The surface that the binder covered on this target, a DUF4279 domain-containing protein from Hyphomicrobiales, was built from exposed strand edges and a short helix, with a largely hydrophobic patch between them. Strand edges offer backbone groups for hydrogen bonding, so a partner has to place its own backbone well in addition to fitting its side chains.

The target had this sequence: MAEVHETAASLRFHGDDLDPEEISRVLGAQPTRCRKKGGIWITPSGKEKIARTGSWNFAAKKEPPCDLDKQINRIFSDLSDDINAWKVIASRYRGNIFVGLFLSSLNEGLTLSPTTLSAIGSRGLVLGFDIYSGDGKE

The starting design was a 68-residue minibinder: GIEVNLDEEALKVARSLSENSQKKAKKKGFEVIIFLEDGYAHIYIRNLNPKKKRKDFEEEEEEEEEED

Structure prediction before any mutation:
Amino acid sequence: MAEVHETAASLRFHGDDLDPEEISRVLGAQPTRCRKKGGIWITPSGKEKIARTGSWNFAAKKEPPCDLDKQINRIFSDLSDDINAWKVIASRYRGNIFVGLFLSSLNEGLTLSPTTLSAIGSRGLVLGFDIYSGDGKE
Amino acid sequence: GIEVNLDEEALKVARSLSENSQKKAKKKGFEVIIFLEDGYAHIYIRNLNPKKKRKDFEEEEEEEEEED
Repeated sequence: MAEVHETAASLRFHGDDLDPEEISRVLGAQPTRCRKKGGIWITPSGKEKIARTGSWNFAAKKEPPCDLDKQINRIFSDLSDDINAWKVIASRYRGNIFVGLFLSSLNEGLTLSPTTLSAIGSRGLVLGFDIYSGDGKE
Repeated sequence: GIEVNLDEEALKVARSLSENSQKKAKKKGFEVIIFLEDGYAHIYIRNLNPKKKRKDFEEEEEEEEEED
């Protein structure tokens, strides 16, 4: 079984009443991207869209080949270490670690350590994956 | 033998992953199997429609940004 070719990880919060500045202040960093509900944004293809909910995204650097535990750990090390602050934000908004998995073959796998899973869970976050294929692209 | 105890926080994360990721992945033509062992989450992915997926990926890119 081949290891997943490339991974991308980000921390995301979503919510209709999401205040991106509150999250940035509490967690101690500016987001890679944020939106308020109702805000206009432009897709990569140039289409205008209205944000259906608020969002706050903080992306990790890509790290090929896949070392997802390290990517997630770096996200958390760049942000507040106050677990109670995390729990407050996560009680107010929907928070997750989002992982993009970019496959280059028909069957690939990866492993997440119990330490990484506990770090996600103790912060009140869930873990989501989305999967892409395309000969090592995206 | 001795059973390996999973941290309750870690188990909650693993359950959430199984439900959400399998549903979305299946819709996109992937099979995802998640196996928990000694607190580790092992994730295996099979591309069920390899020839079709490249075209669908390009067409879906813009709409996936909206759902985030």

All structures and outcomes here were computed rather than measured, with each mutation judged by how it changed a predicted interface.

At the start, the binder's second strand ran along one edge, where A41, I43, I45 and N47 made backbone hydrogen bonds to target L112, L110, E108 and L106. The binder's first helix stretched from target L117 and S118 to the other edge, at target L127 through I131. An acidic second helix lay near target R33, W41 and S45. Mutations always refer to the binder, and each trial was built on, and compared with, the best design so far.

Trial 1 made S21->V, and the design ranked about the same. In the first helix, serine had rested against target F129 and hydrogen-bonded to its backbone. Valine kept the packing but had no hydroxyl for the bond. Its branched, nonpolar side chain may have made up for that loss, but the starting design stayed in place.

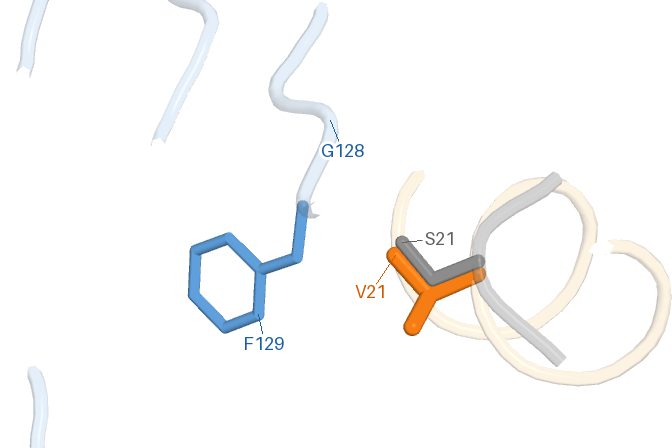
S21->V is shown beside target G128 and F129, with the old side chain in gray, the new one in orange and target residues in blue. Here and below, any dashes link polar atoms that lie close in one sampled model; a bond that most other predictions lack is treated as absent in the text.

In trial 2, R54->V ranked better. Arginine, in the loop before the second helix, had hydrogen-bonded to the backbone of target G134. Valine instead lay against target Y132 and formed a backbone-to-backbone bond with target S133. Binder K53 also reached target G134, while binder F57 left target Y132. A compact side chain that favors extended backbone probably helped the loop lie along the target, and V54 was carried forward.

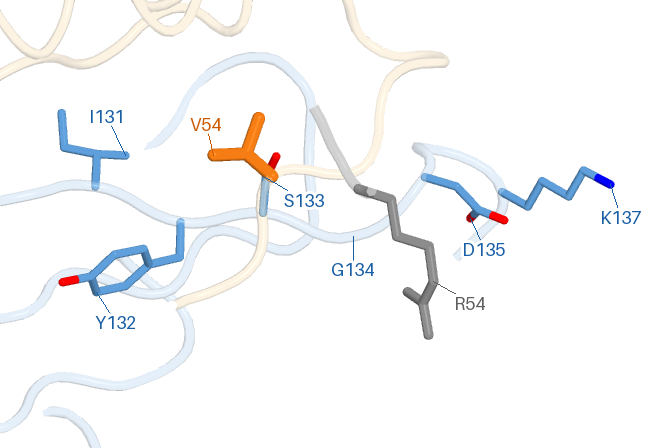
R54->V is shown with target I131, Y132, S133, G134, D135 and K137.

Trial 3 combined K55->N + E61->D + E65->Q and left the ranking essentially unchanged. Position 55 in the loop and positions 61 and 65 in the second helix only grazed the target, before and after. Binder K28 gained packing against target D130, but binder D56 brought a like charge near that same aspartate. The mutations were not kept.

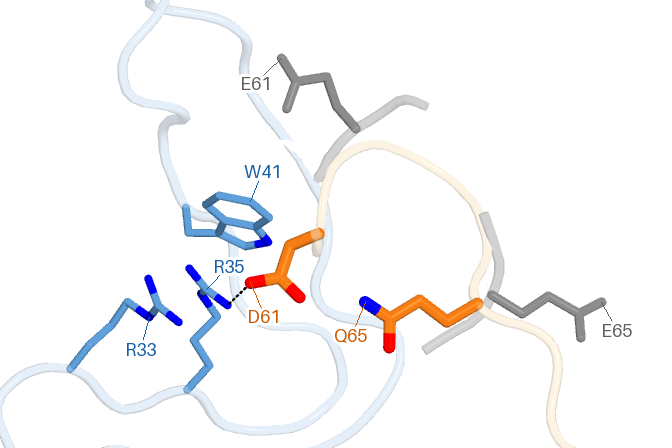
E61->D and E65->Q are shown with target R33, R35 and W41, with the old binder laid onto the new pose.

E65->Y, in trial 4, ranked level with the best design so far. Glutamate had only brushed target R52, and tyrosine found no lasting partner. An aromatic ring generally needs a surface to lie against, which this part of the second helix apparently lacked, so E65 stayed.

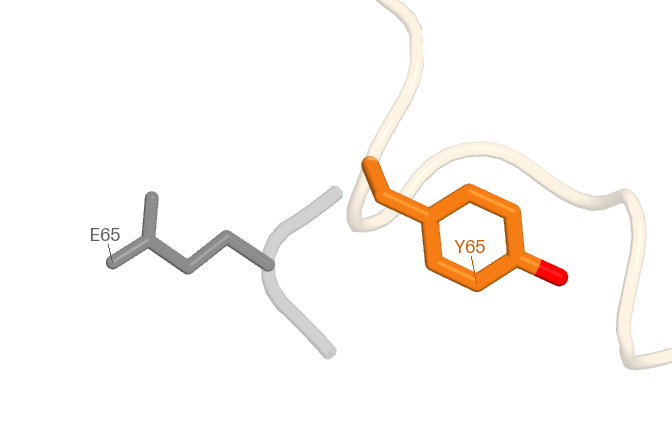
E65->Y is shown with the old binder laid onto the new pose and no target residue close enough to draw.

With A10->M + F30->Y + P50->V, trial 5 ranked worse. Methionine in the first helix kept alanine's contacts with target L117 and S118 and added target P114. Tyrosine in the first strand held target L103 and I131 but lost phenylalanine's contacts with target Y132 and S133. In the loop, valine gave up proline's packing against target L106. The whole pose also shifted, so no single mutation could be blamed, and all three were dropped.

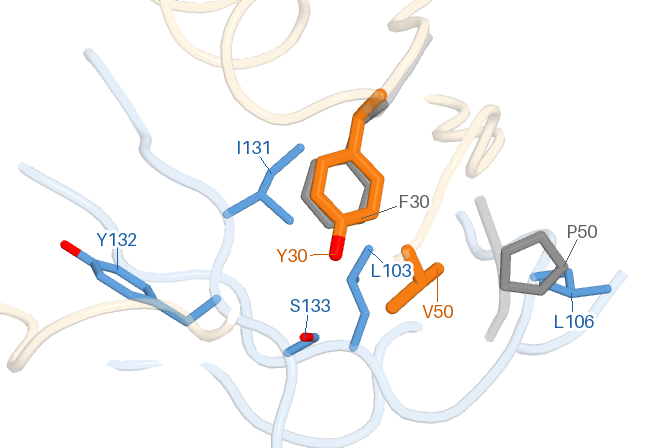
F30->Y and P50->V are shown with target L103, L106, I131, Y132 and S133.

Trial 6 tested K28->R, which made no real difference to the ranking. Lysine, at the end of the first helix, had formed a salt bridge with target D130 and a hydrogen bond to the backbone of target I131. Arginine merely skimmed these residues, while binder D56 gained contact with target F102. The contacts did not explain why losing both bonds cost so little. K28 remained.

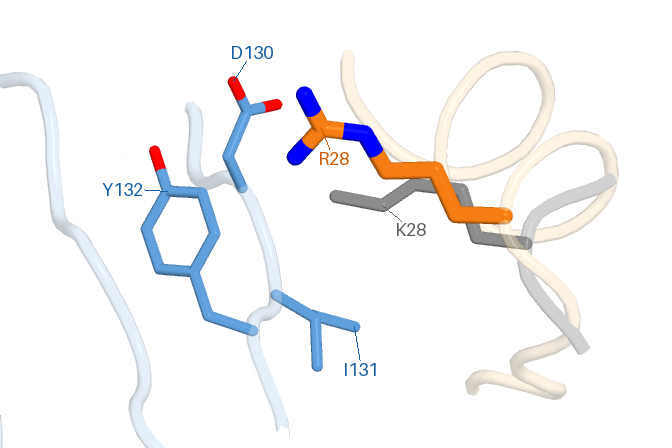
K28->R is shown with target D130, I131 and Y132.

Trial 7 introduced S21->T + F30->Y + E64->H and ranked better. Threonine preserved serine's hydrogen bond and packing at target F129 while adding a methyl group. Tyrosine again touched only target L103 and I131, and histidine in the second helix met target F98, where glutamate had made no stable contact.

The first helix also gained hydrogen bonds from L17 and N20 to the backbone of target L127, although binder K24 lost its salt bridge with target D130. A better fit along the strand edge may explain the gain, but this trial alone could not divide the credit. All three mutations entered the best design so far.

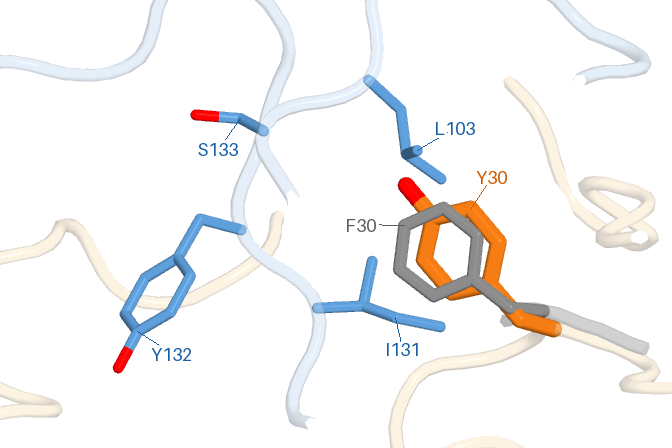
F30->Y is shown with target L103, I131, Y132 and S133.

In trial 8, L17->F ranked far worse. Leucine, in the middle of the first helix, had lain across target L127, G128 and F129 and made a backbone bond to L127. Phenylalanine lost that bond and the contact with target G128, and binder S16 and N20 lost their bonds to target L127 as well. The larger, rigid ring probably kept the helix from seating closely, so leucine was retained.

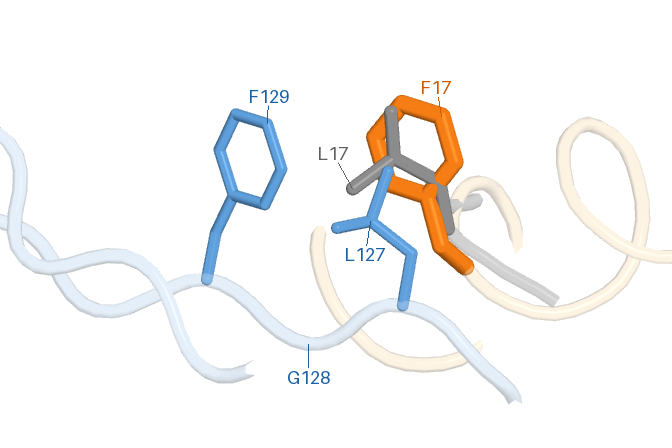
L17->F is shown with target L127, G128 and F129.

Trial 9 made the reversion T21->S, and the design ranked worse. Serine still touched and hydrogen-bonded to target F129, but binder N20 lost its bond to target L127. The salt bridge from binder K24 to target D130 returned without rescuing the result. This isolated a benefit of threonine, which stayed. Since valine had only matched serine earlier, the position seemed to favor having a hydroxyl and a branched shape together.

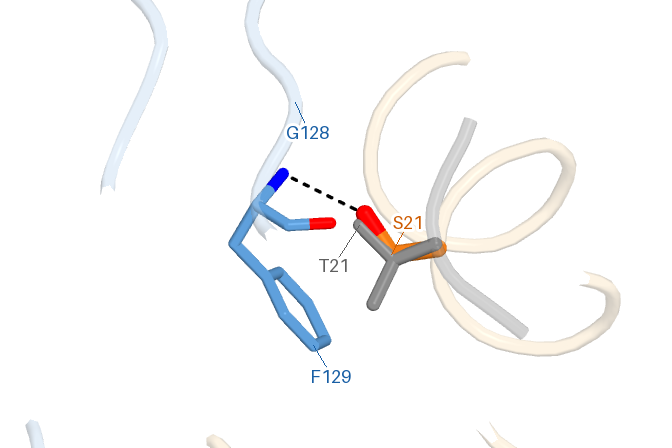
T21->S is shown with target G128 and F129.

A41->H ranked far worse in trial 10. On the second strand, histidine kept alanine's backbone bond to target L112 and added contact with target L117. Yet binder S16, L17 and N20 all lost their hydrogen bonds to target L127. A bulky, polar ring among these leucines may have disturbed the neighboring binder helix, and the mutation was discarded.

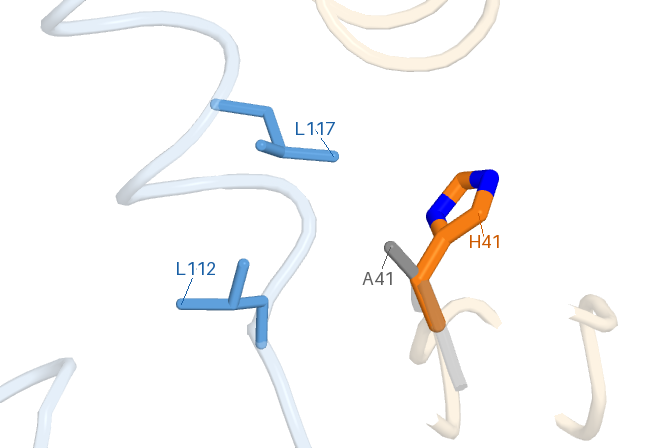
A41->H is shown with target L112 and L117.

Trial 11 brought together E9->T + A25->S + D56->E and ranked worse. In the first helix, threonine kept glutamate's contact with target G121 but lost target S122, while position 25 remained at the fringe of target I131. In the loop, E56 came faintly within reach of target Y132 and K137. The pose shifted, and the second helix lost contacts with target R33, W41 and Y132. The cause could not be narrowed to one mutation, and none was kept.

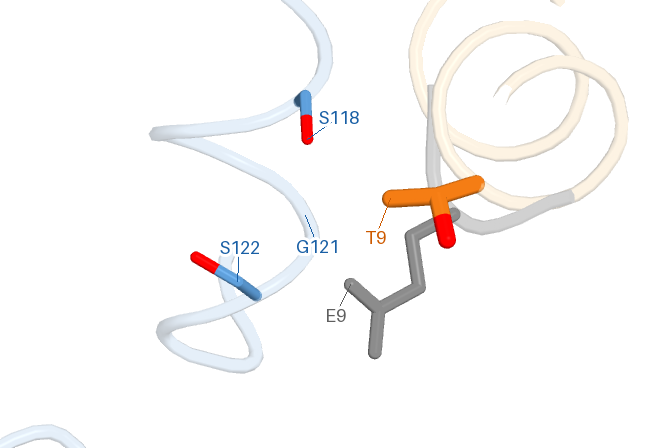
E9->T is shown with target S118, G121 and S122.

For D38->N + D56->S + E60->A, in trial 12, the ranking held about steady. Loop position 38 still only grazed target P114, and position 56 had no consistent partner with either residue. Alanine removed a negative charge near target D130 and kept contact with target Y132, although binder F57 lost its own contact there. Easing that likely repulsion brought no net gain in this combination, which was set aside.

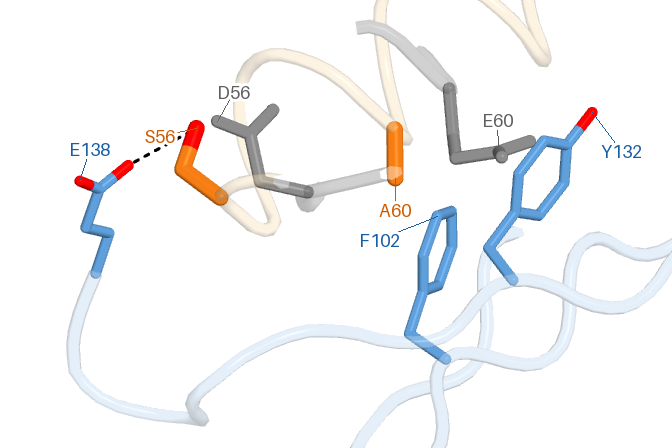
E60->A and D56->S are shown with target F102, Y132 and E138, with the old binder laid onto the new pose.

Trial 13, D68->Q, ranked neither better nor worse. The binder's terminal residue went from having no stable contact to lightly touching target R52. Chain ends are often mobile, which may be why the change mattered so little, and it was not adopted.

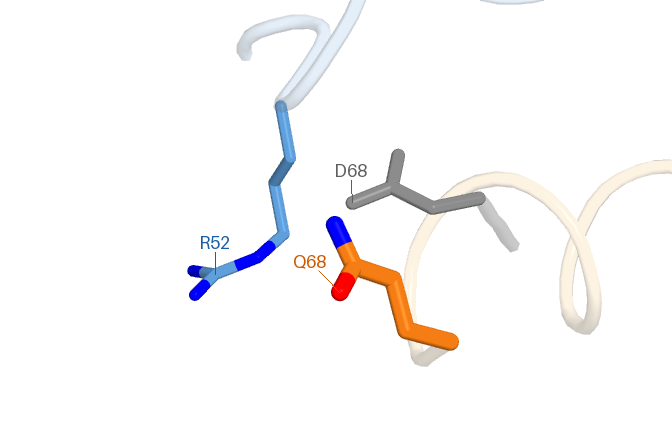
D68->Q is shown with target R52, with the old binder laid onto the new pose.

In trial 14, A25->L + F57->K + E65->Q ranked worse. Leucine pressed against target D130 and I131, where alanine had scarcely reached. Lysine kept phenylalanine's contacts with target F102 and Y132, and glutamine gave up a salt bridge with target R33. The first helix also lost its hydrogen bonds to target L127. Extra bulk at position 25 could have displaced it, though that mutation was never tested alone. The set was dropped.

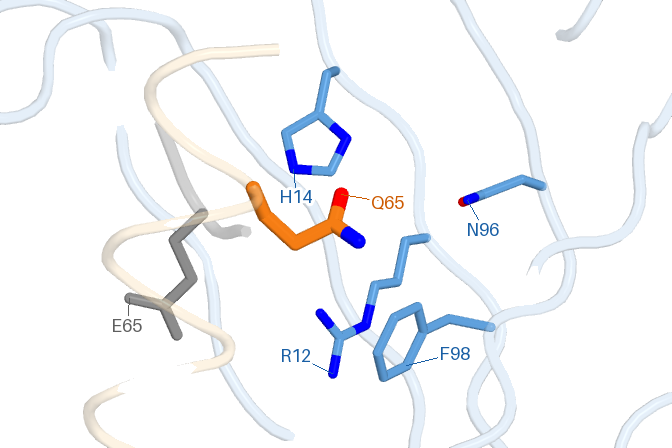
E65->Q is shown with target R12, H14, N96 and F98, with the old binder laid onto the new pose.

Trial 15 tried A41->L, which ranked worse. Leucine preserved the backbone bond to target L112 and added packing against target L112 and L117, but binder S16, L17 and N20 again lost their bonds to target L127. Because a nonpolar residue caused the same losses as histidine, size was the likely shared problem, and alanine stayed.

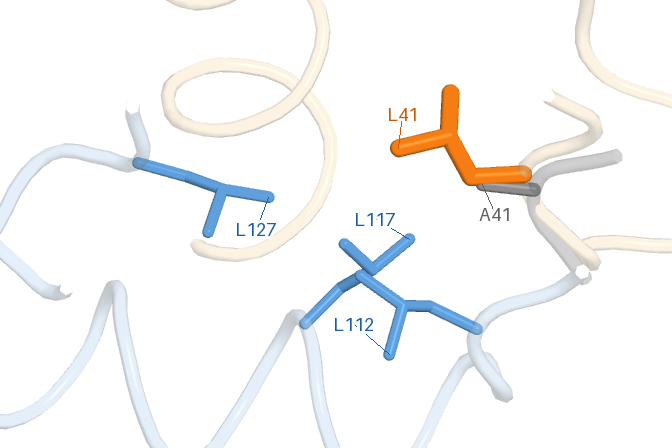
A41->L is shown with target L112, L117 and L127.

D56->S on its own, in trial 16, ranked better. Aspartate had made no lasting contact, whereas the serine's backbone hydrogen-bonded to target S133, as did the backbones of binder V54 and K55. The second helix meanwhile lost contacts with target R33, F98 and F102. A small, neutral residue may have let the loop settle closer. That effect seemed to depend on context, since S56 had made no such bond alongside the other mutations of trial 12. Here it was carried forward.

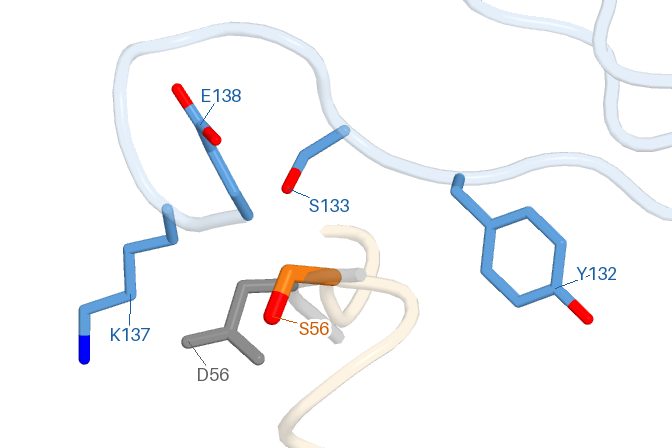
D56->S is shown with target Y132, S133, K137 and E138.

Trial 17 applied K28->R to this design, and the result ranked far worse. Arginine kept the salt bridge with target D130 but lost lysine's bond to the backbone of target I131, and the first helix lost its bonds to target L127. The same mutation had been neutral in trial 6, before binder L17 and N20 gained those bonds. The more closely seated helix may have had less room for arginine's larger head group, and lysine was retained.

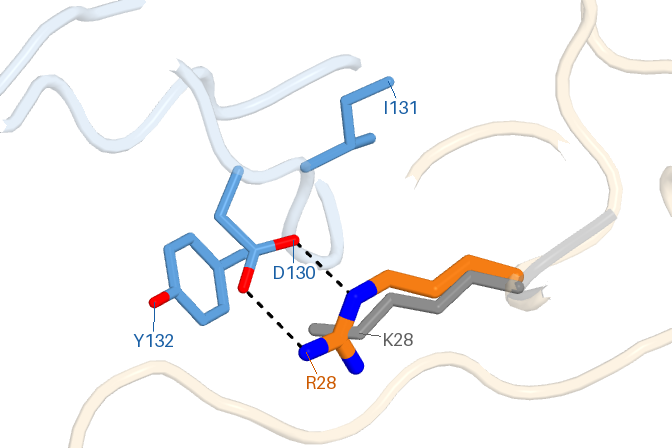
K28->R is shown with target D130, I131 and Y132.

The best design overall came from trial 16. It carried S21->T + F30->Y + R54->V + D56->S + E64->H, ranked far better than the start, and had a confidently predicted interface.

Its sequence was: GIEVNLDEEALKVARSLSENTQKKAKKKGYEVIIFLEDGYAHIYIRNLNPKKKVKSFEEEEEEHEEED

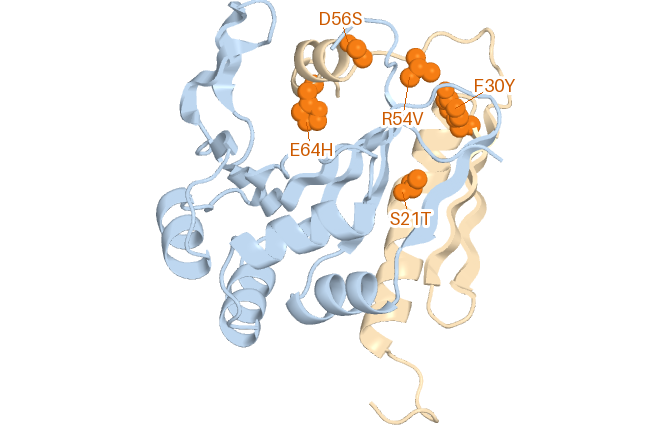
The whole final complex is shown with the target in pale blue, the binder in pale orange and the side chains that differ from the start as orange spheres.

For this target, the predictions favored a binder that satisfied both strand edges and covered the hydrophobic patch between them. On one side, binder positions 41, 43, 45 and 47 paired with the target backbone from L106 to L112, with isoleucines at 43 and 45 for packing and a small alanine at 41. On the other, binder S16, L17 and N20 hydrogen-bonded to target L127. That helix fared best with leucine at 17, threonine at 21 against target F129, and lysine at 28 reaching target D130 and I131.

The predictions also favored a compact valine at binder position 54 and a small, neutral serine at 56, with the loop lying along target Y132 and S133. An aromatic residue at binder position 30 covered target L103 and I131, but neither Y30 nor H64 was shown to help on its own, and the single mutations in the acidic tail changed little. The changes to avoid were larger side chains at binder positions 17 and 41 and, once the first helix was closely seated, arginine at 28. Even when such mutations added contacts, they ranked worse and cost the helix its hydrogen bonds to target L127.